Reshaping a minibinder against mitochondrial glutaredoxin-related protein 5

The starting design was a minibinder of 63 residues, with three helices gathered around a helical stretch near the N terminus of its target, mitochondrial glutaredoxin-related protein 5 from Chromadorea. All structures and effects described here were computed, and none was measured in an experiment.

Target sequence: MFGLTKIIRQVAFRAPALKMRIENMISSAPVVVFMKGTQLEPMCGFSKNVKLVLDFHEVKFKDYNVLGDDDLREGIKTYSDWPTIPQVYVNGNFIGGCDILVQMHKKGEITDLFEKEGIKTRFSNALNDEIKTLG

Starting design: MKKLTKKEKKYLKRFKKIVKKLLKEGAEEEFDEFVMEAFDELGMKGYVKVVEAFLEEMEKEAQ

Here is the predicted structure of the unmutated complex.
Amino acid sequence: MFGLTKIIRQVAFRAPALKMRIENMISSAPVVVFMKGTQLEPMCGFSKNVKLVLDFHEVKFKDYNVLGDDDLREGIKTYSDWPTIPQVYVNGNFIGGCDILVQMHKKGEITDLFEKEGIKTRFSNALNDEIKTLG
Amino acid sequence: MKKLTKKEKKYLKRFKKIVKKLLKEGAEEEFDEFVMEAFDELGMKGYVKVVEAFLEEMEKEAQ
Repeated sequence: MFGLTKIIRQVAFRAPALKMRIENMISSAPVVVFMKGTQLEPMCGFSKNVKLVLDFHEVKFKDYNVLGDDDLREGIKTYSDWPTIPQVYVNGNFIGGCDILVQMHKKGEITDLFEKEGIKTRFSNALNDEIKTLG
Repeated sequence: MKKLTKKEKKYLKRFKKIVKKLLKEGAEEEFDEFVMEAFDELGMKGYVKVVEAFLEEMEKEAQ
């Protein structure tokens, strides 16, 4: 009986603890990326492409490496209801993965996305200056 | 020990069923899905009340 109650207590709180851990990670910085590898050493092409887009726009981000952490890797997919890695969060909101970020980059939408969220990019001042000139 | 709301009593009944299924069939995905639903609906405090109520019933039955 003692062993069974310990096991039930452990499994009963495993999922809530994982959700809280993920929510803490998502809120740890204005921009958070769950990726394979790290921003210094991306371990897949999709994670590398997200890093390259963010670096090009000089957006600082906190990375979380899902390799070697199966609970995190599967838990973040359940959390977002999105089946792939990488995953990008801005001010606690899921923005998308690699394909979405790359498409936004190609359409020139990245500066507006981050400016709306109060996050400076490489081009924020240049865009503001152009708006003032046109007005 | 602590007074359960109507909603918490509903989830306690379901918790008993899903624990039996976990132990008999190893239904870990179904167990985790239930736990996530219960935690979201009850919050941390309410969910803890349900789990502790279940464990108290288990201990009484073992005596």

Binder helix 1 laid F15, V19 and L23 against a nonpolar strip formed by target L4, I8 and A12. In helix 2, F31, V35, M36 and F39 covered target V11, A12, A15 and P16, while D32 and D40 formed salt bridges with target R14 and K19. Helix 3 ran back from target M20 to M1, with binder Y47 hydrogen bonded to the backbone of target A12 and binder E52 paired with target R9. Each trial modified the working design, meaning the best one so far, and was compared with it.

The first trial combined V19K and L55W, and predicted binding was far weaker. Binder V19 had rested on target I8, and binder L55 on target T5, I8 and R9. The variant could not be placed reliably. A charge beside nonpolar I8 or an oversized ring at position 55 could each have been responsible.

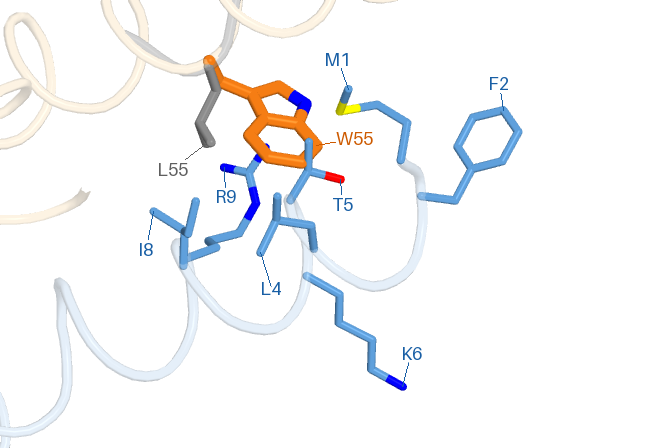
L55W overlaid on the earlier pose near target T5, I8 and R9, with the old side chain gray, the new one orange and target residues blue. Here and below, any dashes link polar atoms that lie close in one sampled model; some don't hold up in repeat predictions, and the text doesn't count them.

F15W, F31K and D40L together also made predicted binding much weaker. Binder F15 and F31 had covered target I8, V11 and A12, and binder D40 had paired with target K19. No dependable pose emerged, but enlarging one ring and exchanging the other for lysine plausibly spoiled the fit to this nonpolar patch.

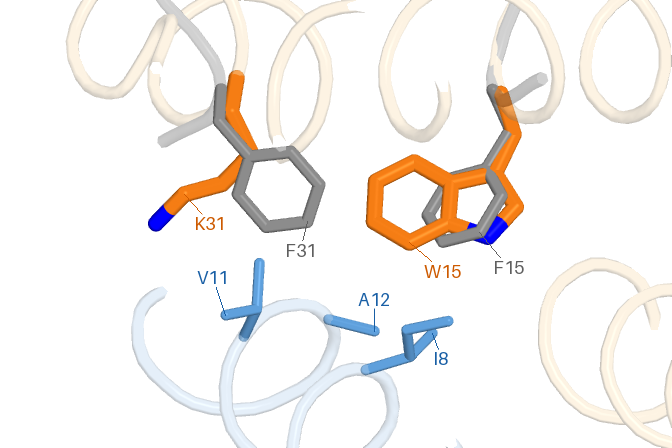
F15W and F31K beside target I8, V11 and A12.

With V35G and F39Y in helix 2, predicted binding became far stronger. Both original residues had leaned on target P16. Binder Y39 kept that contact, extended to target K19, M20 and E23, and formed a hydrogen bond with E23, whereas G35 only grazed target A12 and P16. Binder E28 also gained a salt bridge to target R14, and binder D32 reached target A15. Removing the valine may have let the helices approach while the tyrosine hydroxyl found a polar partner, though their shares could not be separated. Both replacements entered the working design.

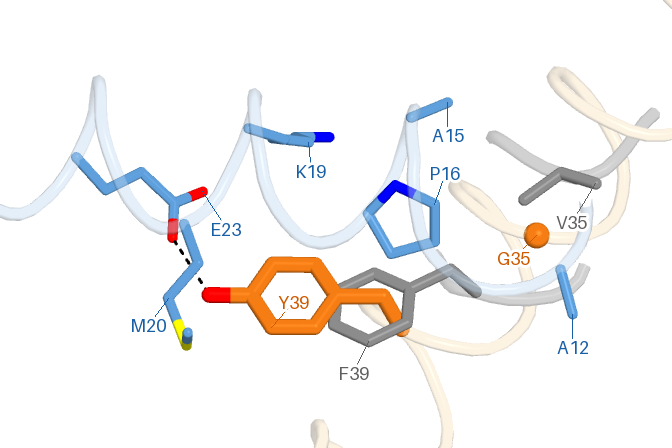
V35G and F39Y with target A12, P16, K19, M20 and E23.

Next came I18L, M36L and D40E, which gave stronger predicted binding. Binder position 18 had no lasting target contact before or after. Binder L36 kept the methionine's contact with target A15 and added K19, whose long hydrocarbon stem can suit a leucine. Binder D40 had paired with that lysine but also lay near the like charge of target E23, and E40 engaged neither. Better packing or less repulsion may have outweighed the loss of this salt bridge. Meanwhile, binder E28 traded its salt bridge with target R14 for a backbone hydrogen bond, and binder D32 settled against the same arginine. All three replacements were carried forward.

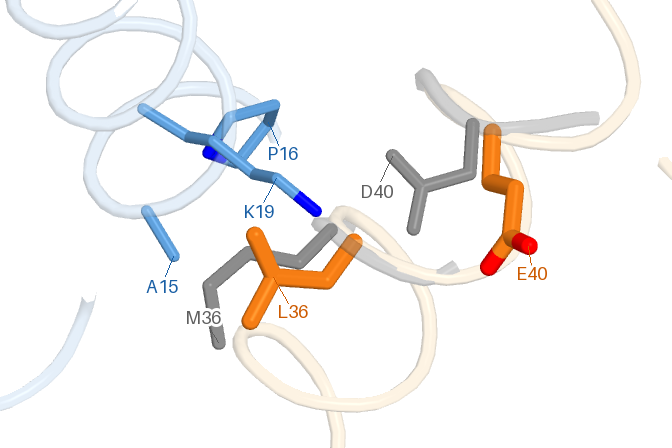
M36L and D40E near target A15, P16 and K19.

A trial of L36M, Y39S and E52S left predicted binding far weaker. Binder M36 still covered target A15 and K19 and added P16, but S39 merely brushed P16, giving up the tyrosine's broad contact and its bond to target E23. Binder S52 lost the salt bridge to target R9. The serines were probably too short to reach those partners.

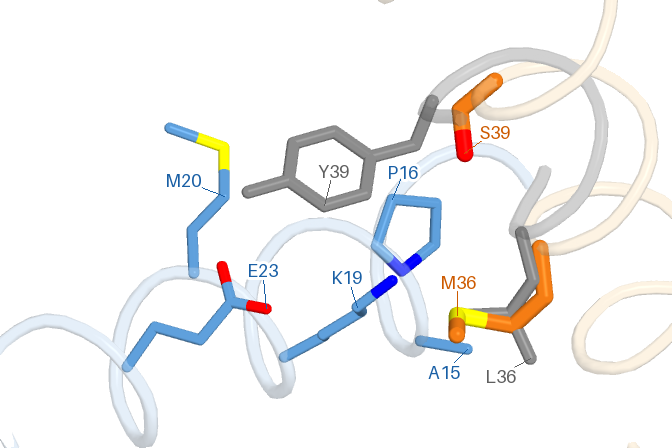
L36M and Y39S with target A15, P16, K19, M20 and E23.

When Y39L was paired with E52Q, predicted binding was weaker. Binder L39 lay against target P16 and M20 but no longer met K19 or E23. Binder Q52 held target R9 by a hydrogen bond in place of the salt bridge. Each replacement preserved part of the old interaction, which may explain why the loss was smaller than with the serines.

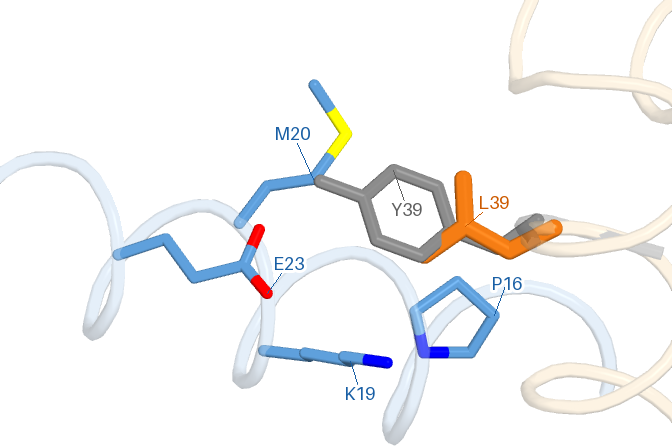
Y39L facing target P16, K19, M20 and E23.

The replacements E28D and M44L produced much weaker predicted binding. The shorter binder D28 lost the backbone hydrogen bond and scarcely reached target R14, and binder D32 stopped packing against that arginine. In helix 3, binder M44 had spanned target F13, P16 and M20, while L44 met only M20. A branched leucine may follow this surface less well than a flexible methionine.

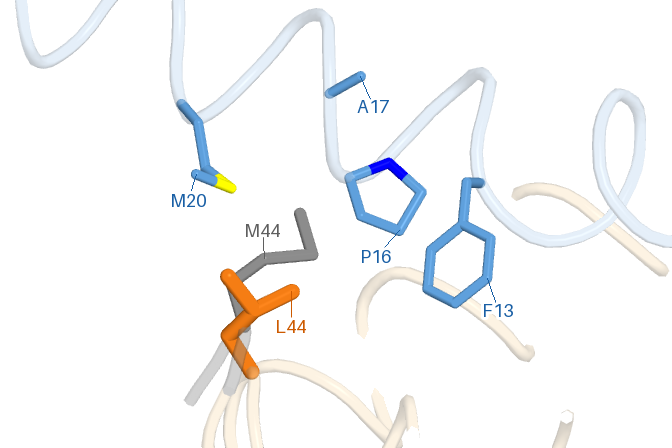
M44L beside target F13, P16, A17 and M20.

Y39F and Y47F were then tried together, and predicted binding was far weaker, with no trustworthy pose. The binder tyrosines had made hydrogen bonds to the target, Y39 to E23 and Y47 to the backbone of A12. Since phenylalanine keeps the ring and removes only the hydroxyl, the result suggested that one or both of these bonds mattered.

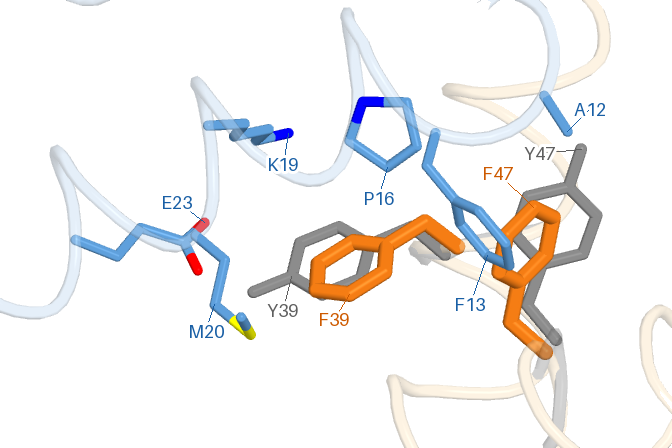
Y39F and Y47F overlaid on the earlier pose, with target A12, F13, P16 and E23.

Combining G35V with L36D likewise led to far weaker predicted binding. The binder's placement became uncertain, leaving only the old contacts to reason from. Valine restored bulk where binder G35 had skimmed target A12 and P16, and aspartate put a charge where binder L36 had covered target A15 and K19. Crowding and the cost of burying a carboxylate were both possible causes.

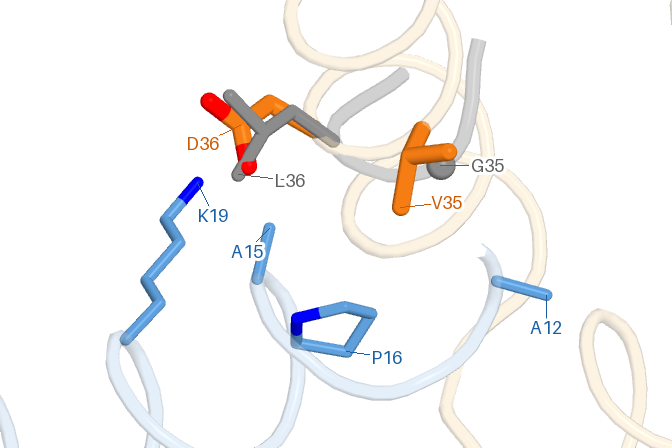
G35V and L36D near target A12, A15, P16 and K19.

After L22M, E28P and F31L, predicted binding was essentially unchanged. Binder M22 rested on target V11, which the leucine had hardly reached. Binder P28 also met V11 while giving up the backbone hydrogen bond to target R14, and binder L31 covered target V11 and A12 as the phenylalanine had. New nonpolar contact may have offset the lost bond. The working design stayed as it was.

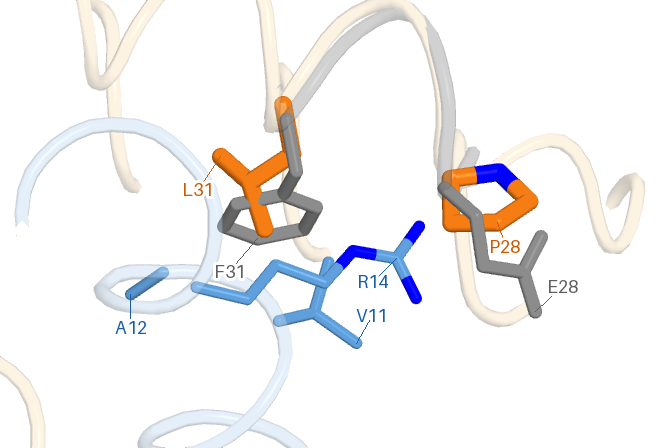
E28P and F31L with target V11, A12 and R14.

D32F with L55Y made predicted binding far weaker. Binder F32 remained against target R14 and A15 but could not form the aspartate's salt bridge. Binder Y55 gained a hydrogen bond to the backbone of target T5, yet both it and binder M58 lost contact with target I8. The new bond apparently did not repay the loss of a charge pair and nonpolar packing.

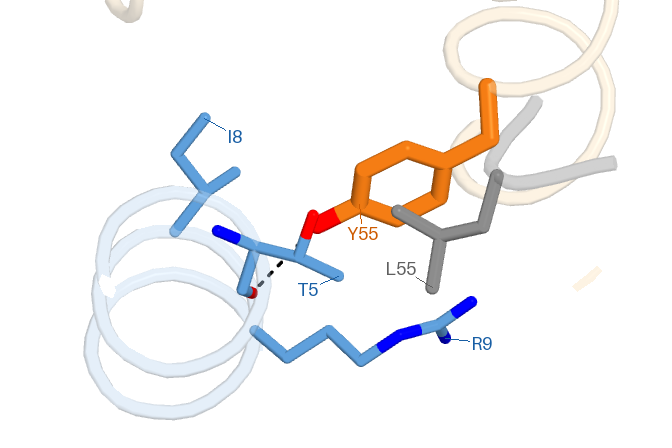
L55Y beside target T5, I8 and R9.

For V19L and E52R, the result was much weaker predicted binding. Binder L19 touched target I8 just as valine had. Binder R52, however, had no steady partner, whereas the glutamate had paired with target R9, and contacts with target R14 also thinned. Putting a positive charge opposite an arginine was the likelier cause, although it was not tested alone.

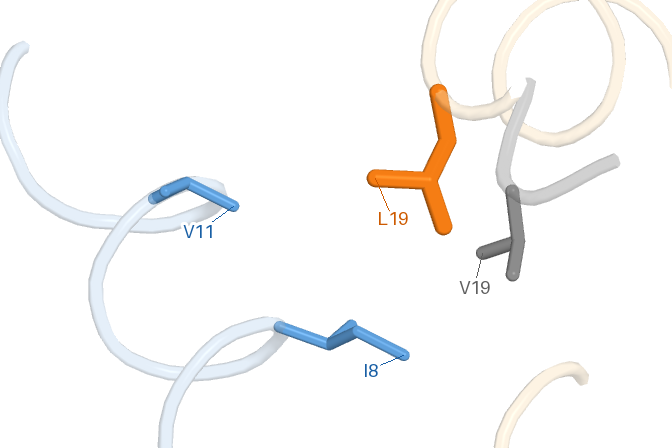
V19L next to target I8 and V11.

Y39W and E52Y yielded weaker predicted binding. Despite its size, binder W39 met only target P16 and M20, with no bond to E23, and binder M44 lost its hold on target F13 and P16. Binder Y52 lay against target R9 without balancing its charge. Larger rings seemed a poor exchange for matched polar partners.

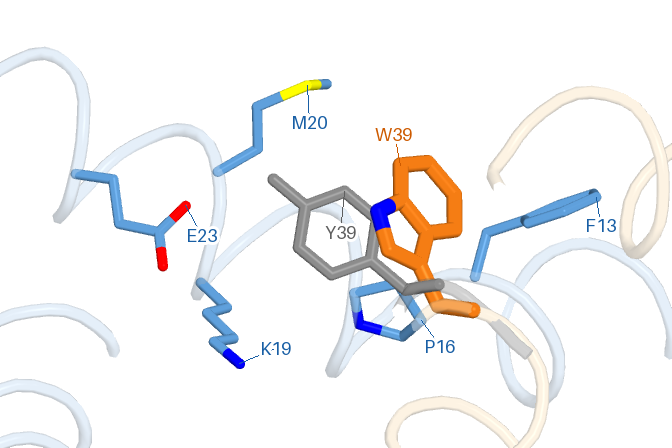
Y39W with target F13, P16, K19, M20 and E23.

With L36E, Y39F and E52K, predicted binding turned out far weaker. Binder E36 kept target A15 but lost K19, forming no salt bridge despite the opposite charges. Binder F39 retained only target P16 and M20, and binder K52 lost target R9. As with arginine, a positive residue at position 52 appeared unsuitable, though all three replacements removed contacts.

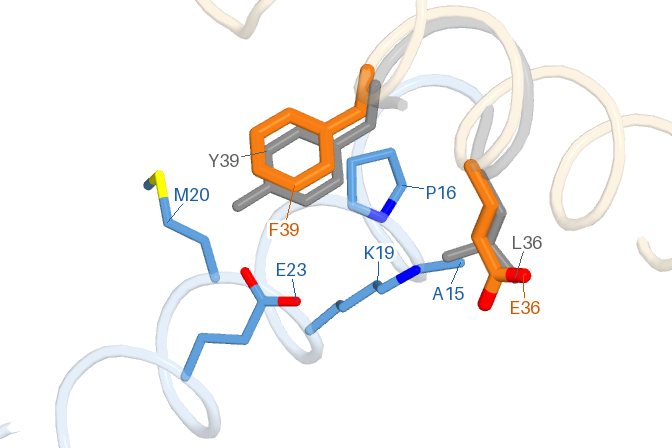
L36E and Y39F near target A15, P16, K19, M20 and E23.

Another trial joined L36Y to Y39F, and predicted binding was again much weaker. Binder Y36 kept target A15 and K19 and reached out to T78. Binder F39 still covered target P16, K19 and M20 but lost E23, and binder D32 no longer packed against target R14. The missing hydrogen bond probably contributed, but the contacts did not fully explain the size of the drop.

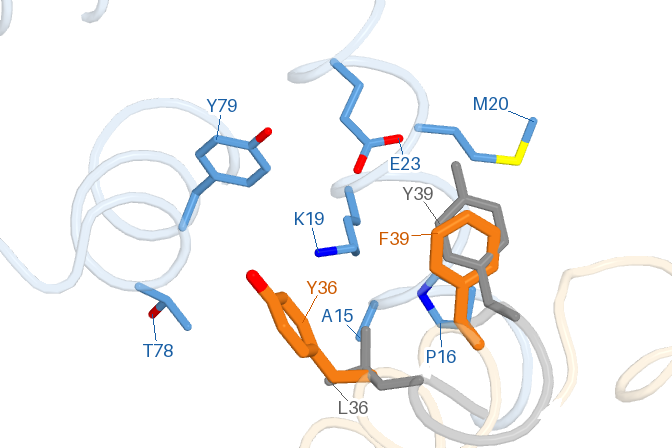
L36Y and Y39F with target A15, P16, K19, M20, E23 and T78.

Y39F alongside Y47M gave far weaker predicted binding, and the complex could not be modelled with confidence. Binder Y47 had set its ring against target A12, F13 and P16 while bonding to the A12 backbone. Methionine offers neither a ring nor a hydroxyl. Both trials that replaced the two tyrosines together lost a reliable pose, suggesting that the pair helped fix the binder's position.

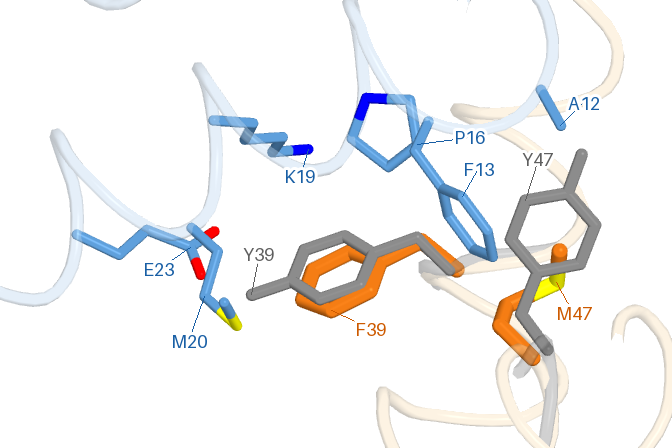
Y39F and Y47M overlaid on the earlier pose, with target A12, F13, P16 and E23.

When G35A accompanied Y39F, predicted binding was weaker. Binder A35 made fuller contact with target P16 than glycine had, but binder M44 and Y47 both lost that proline, and M44 also left target F13. Binder F39 gave up target K19 and E23. Even a methyl group at position 35 may have held the helices apart, although the missing hydroxyl could also account for the result.

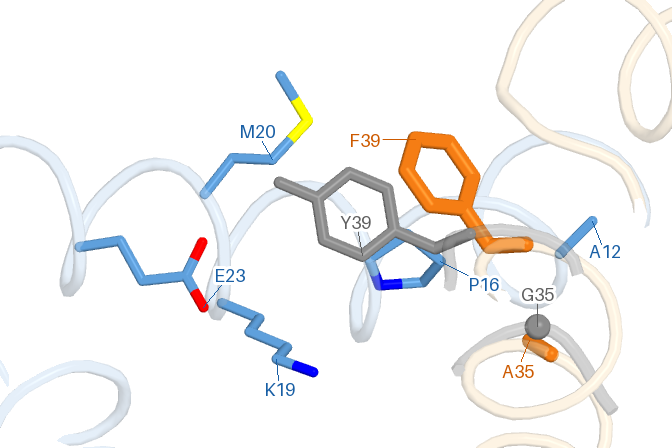
G35A and Y39F beside target A12, P16, K19, M20 and E23.

E28Q and F31L resulted in weaker predicted binding. Binder Q28 lay against target V11 and R14, bonding to the backbone of V11 in place of the earlier bond to R14. Binder L31 kept target V11 and A12, while binder D32 lost its packing against target R14. Because F31L had been tolerated in other company, the rearrangement around the arginine was a possible cause, but the contacts gave no clear answer.

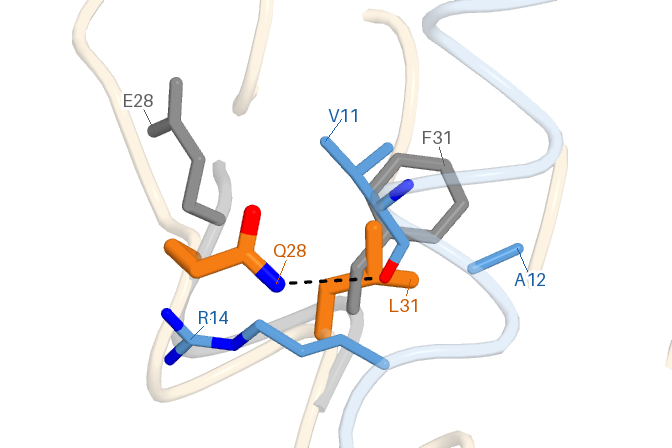
E28Q and F31L near target V11, A12 and R14.

With L23H and D32M, predicted binding was far weaker, and no reliable arrangement was found. Binder L23 had covered target L4, and binder D32 had lain against target R14 and A15, pairing with the arginine's charge. A polar histidine may have suited the leucine poorly, and methionine, like phenylalanine before it, could not supply the salt bridge.

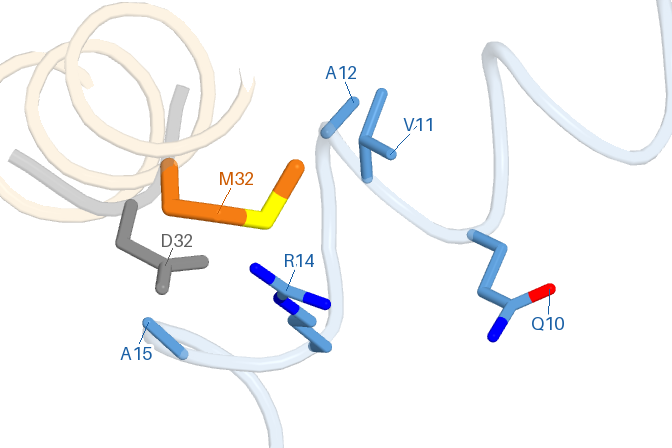
D32M overlaid on the earlier pose, with target V11, R14 and A15.

The best design overall was therefore the one from the fourth trial, carrying I18L, V35G, M36L, F39Y and D40E. Its predicted binding was far stronger than that of the starting design, and its interface was modelled with confidence.

Final design: MKKLTKKEKKYLKRFKKLVKKLLKEGAEEEFDEFGLEAYEELGMKGYVKVVEAFLEEMEKEAQ

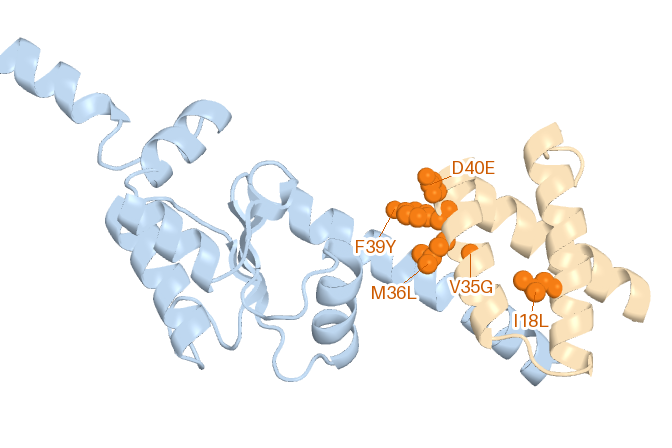
The whole final complex, with the target pale blue, the binder pale orange and the side chains that differ from the start as orange spheres.

For this target, the predictions favored a close nonpolar fit along the N-terminal helical stretch, supported by well-placed polar partners. Because replacements always came in groups, the preferences at single positions remained inferences. On the binder, the favored pattern was tyrosine at 39 to span target P16 to E23, glycine at 35 to leave room near target P16, and leucine at 36 against target A15 and K19. It also included methionine at 44 and tyrosine at 47 around target F13 and P16, and acidic residues at 32 and 52 facing target R14 and R9. Nonpolar side chains at binder positions 15, 19, 23, 31, 55 and 58 covered target L4, I8, V11 and A12, with some latitude at 31 and at nearby 22 and 28.

The predictions disfavored charged or polar residues against that nonpolar strip, large rings at binder position 55, added bulk at 35, acidic residues at 36, and removal or reversal of the negative charges at 32 and 52. Every variant that gave up binder Y39 had weaker predicted binding, whatever took its place.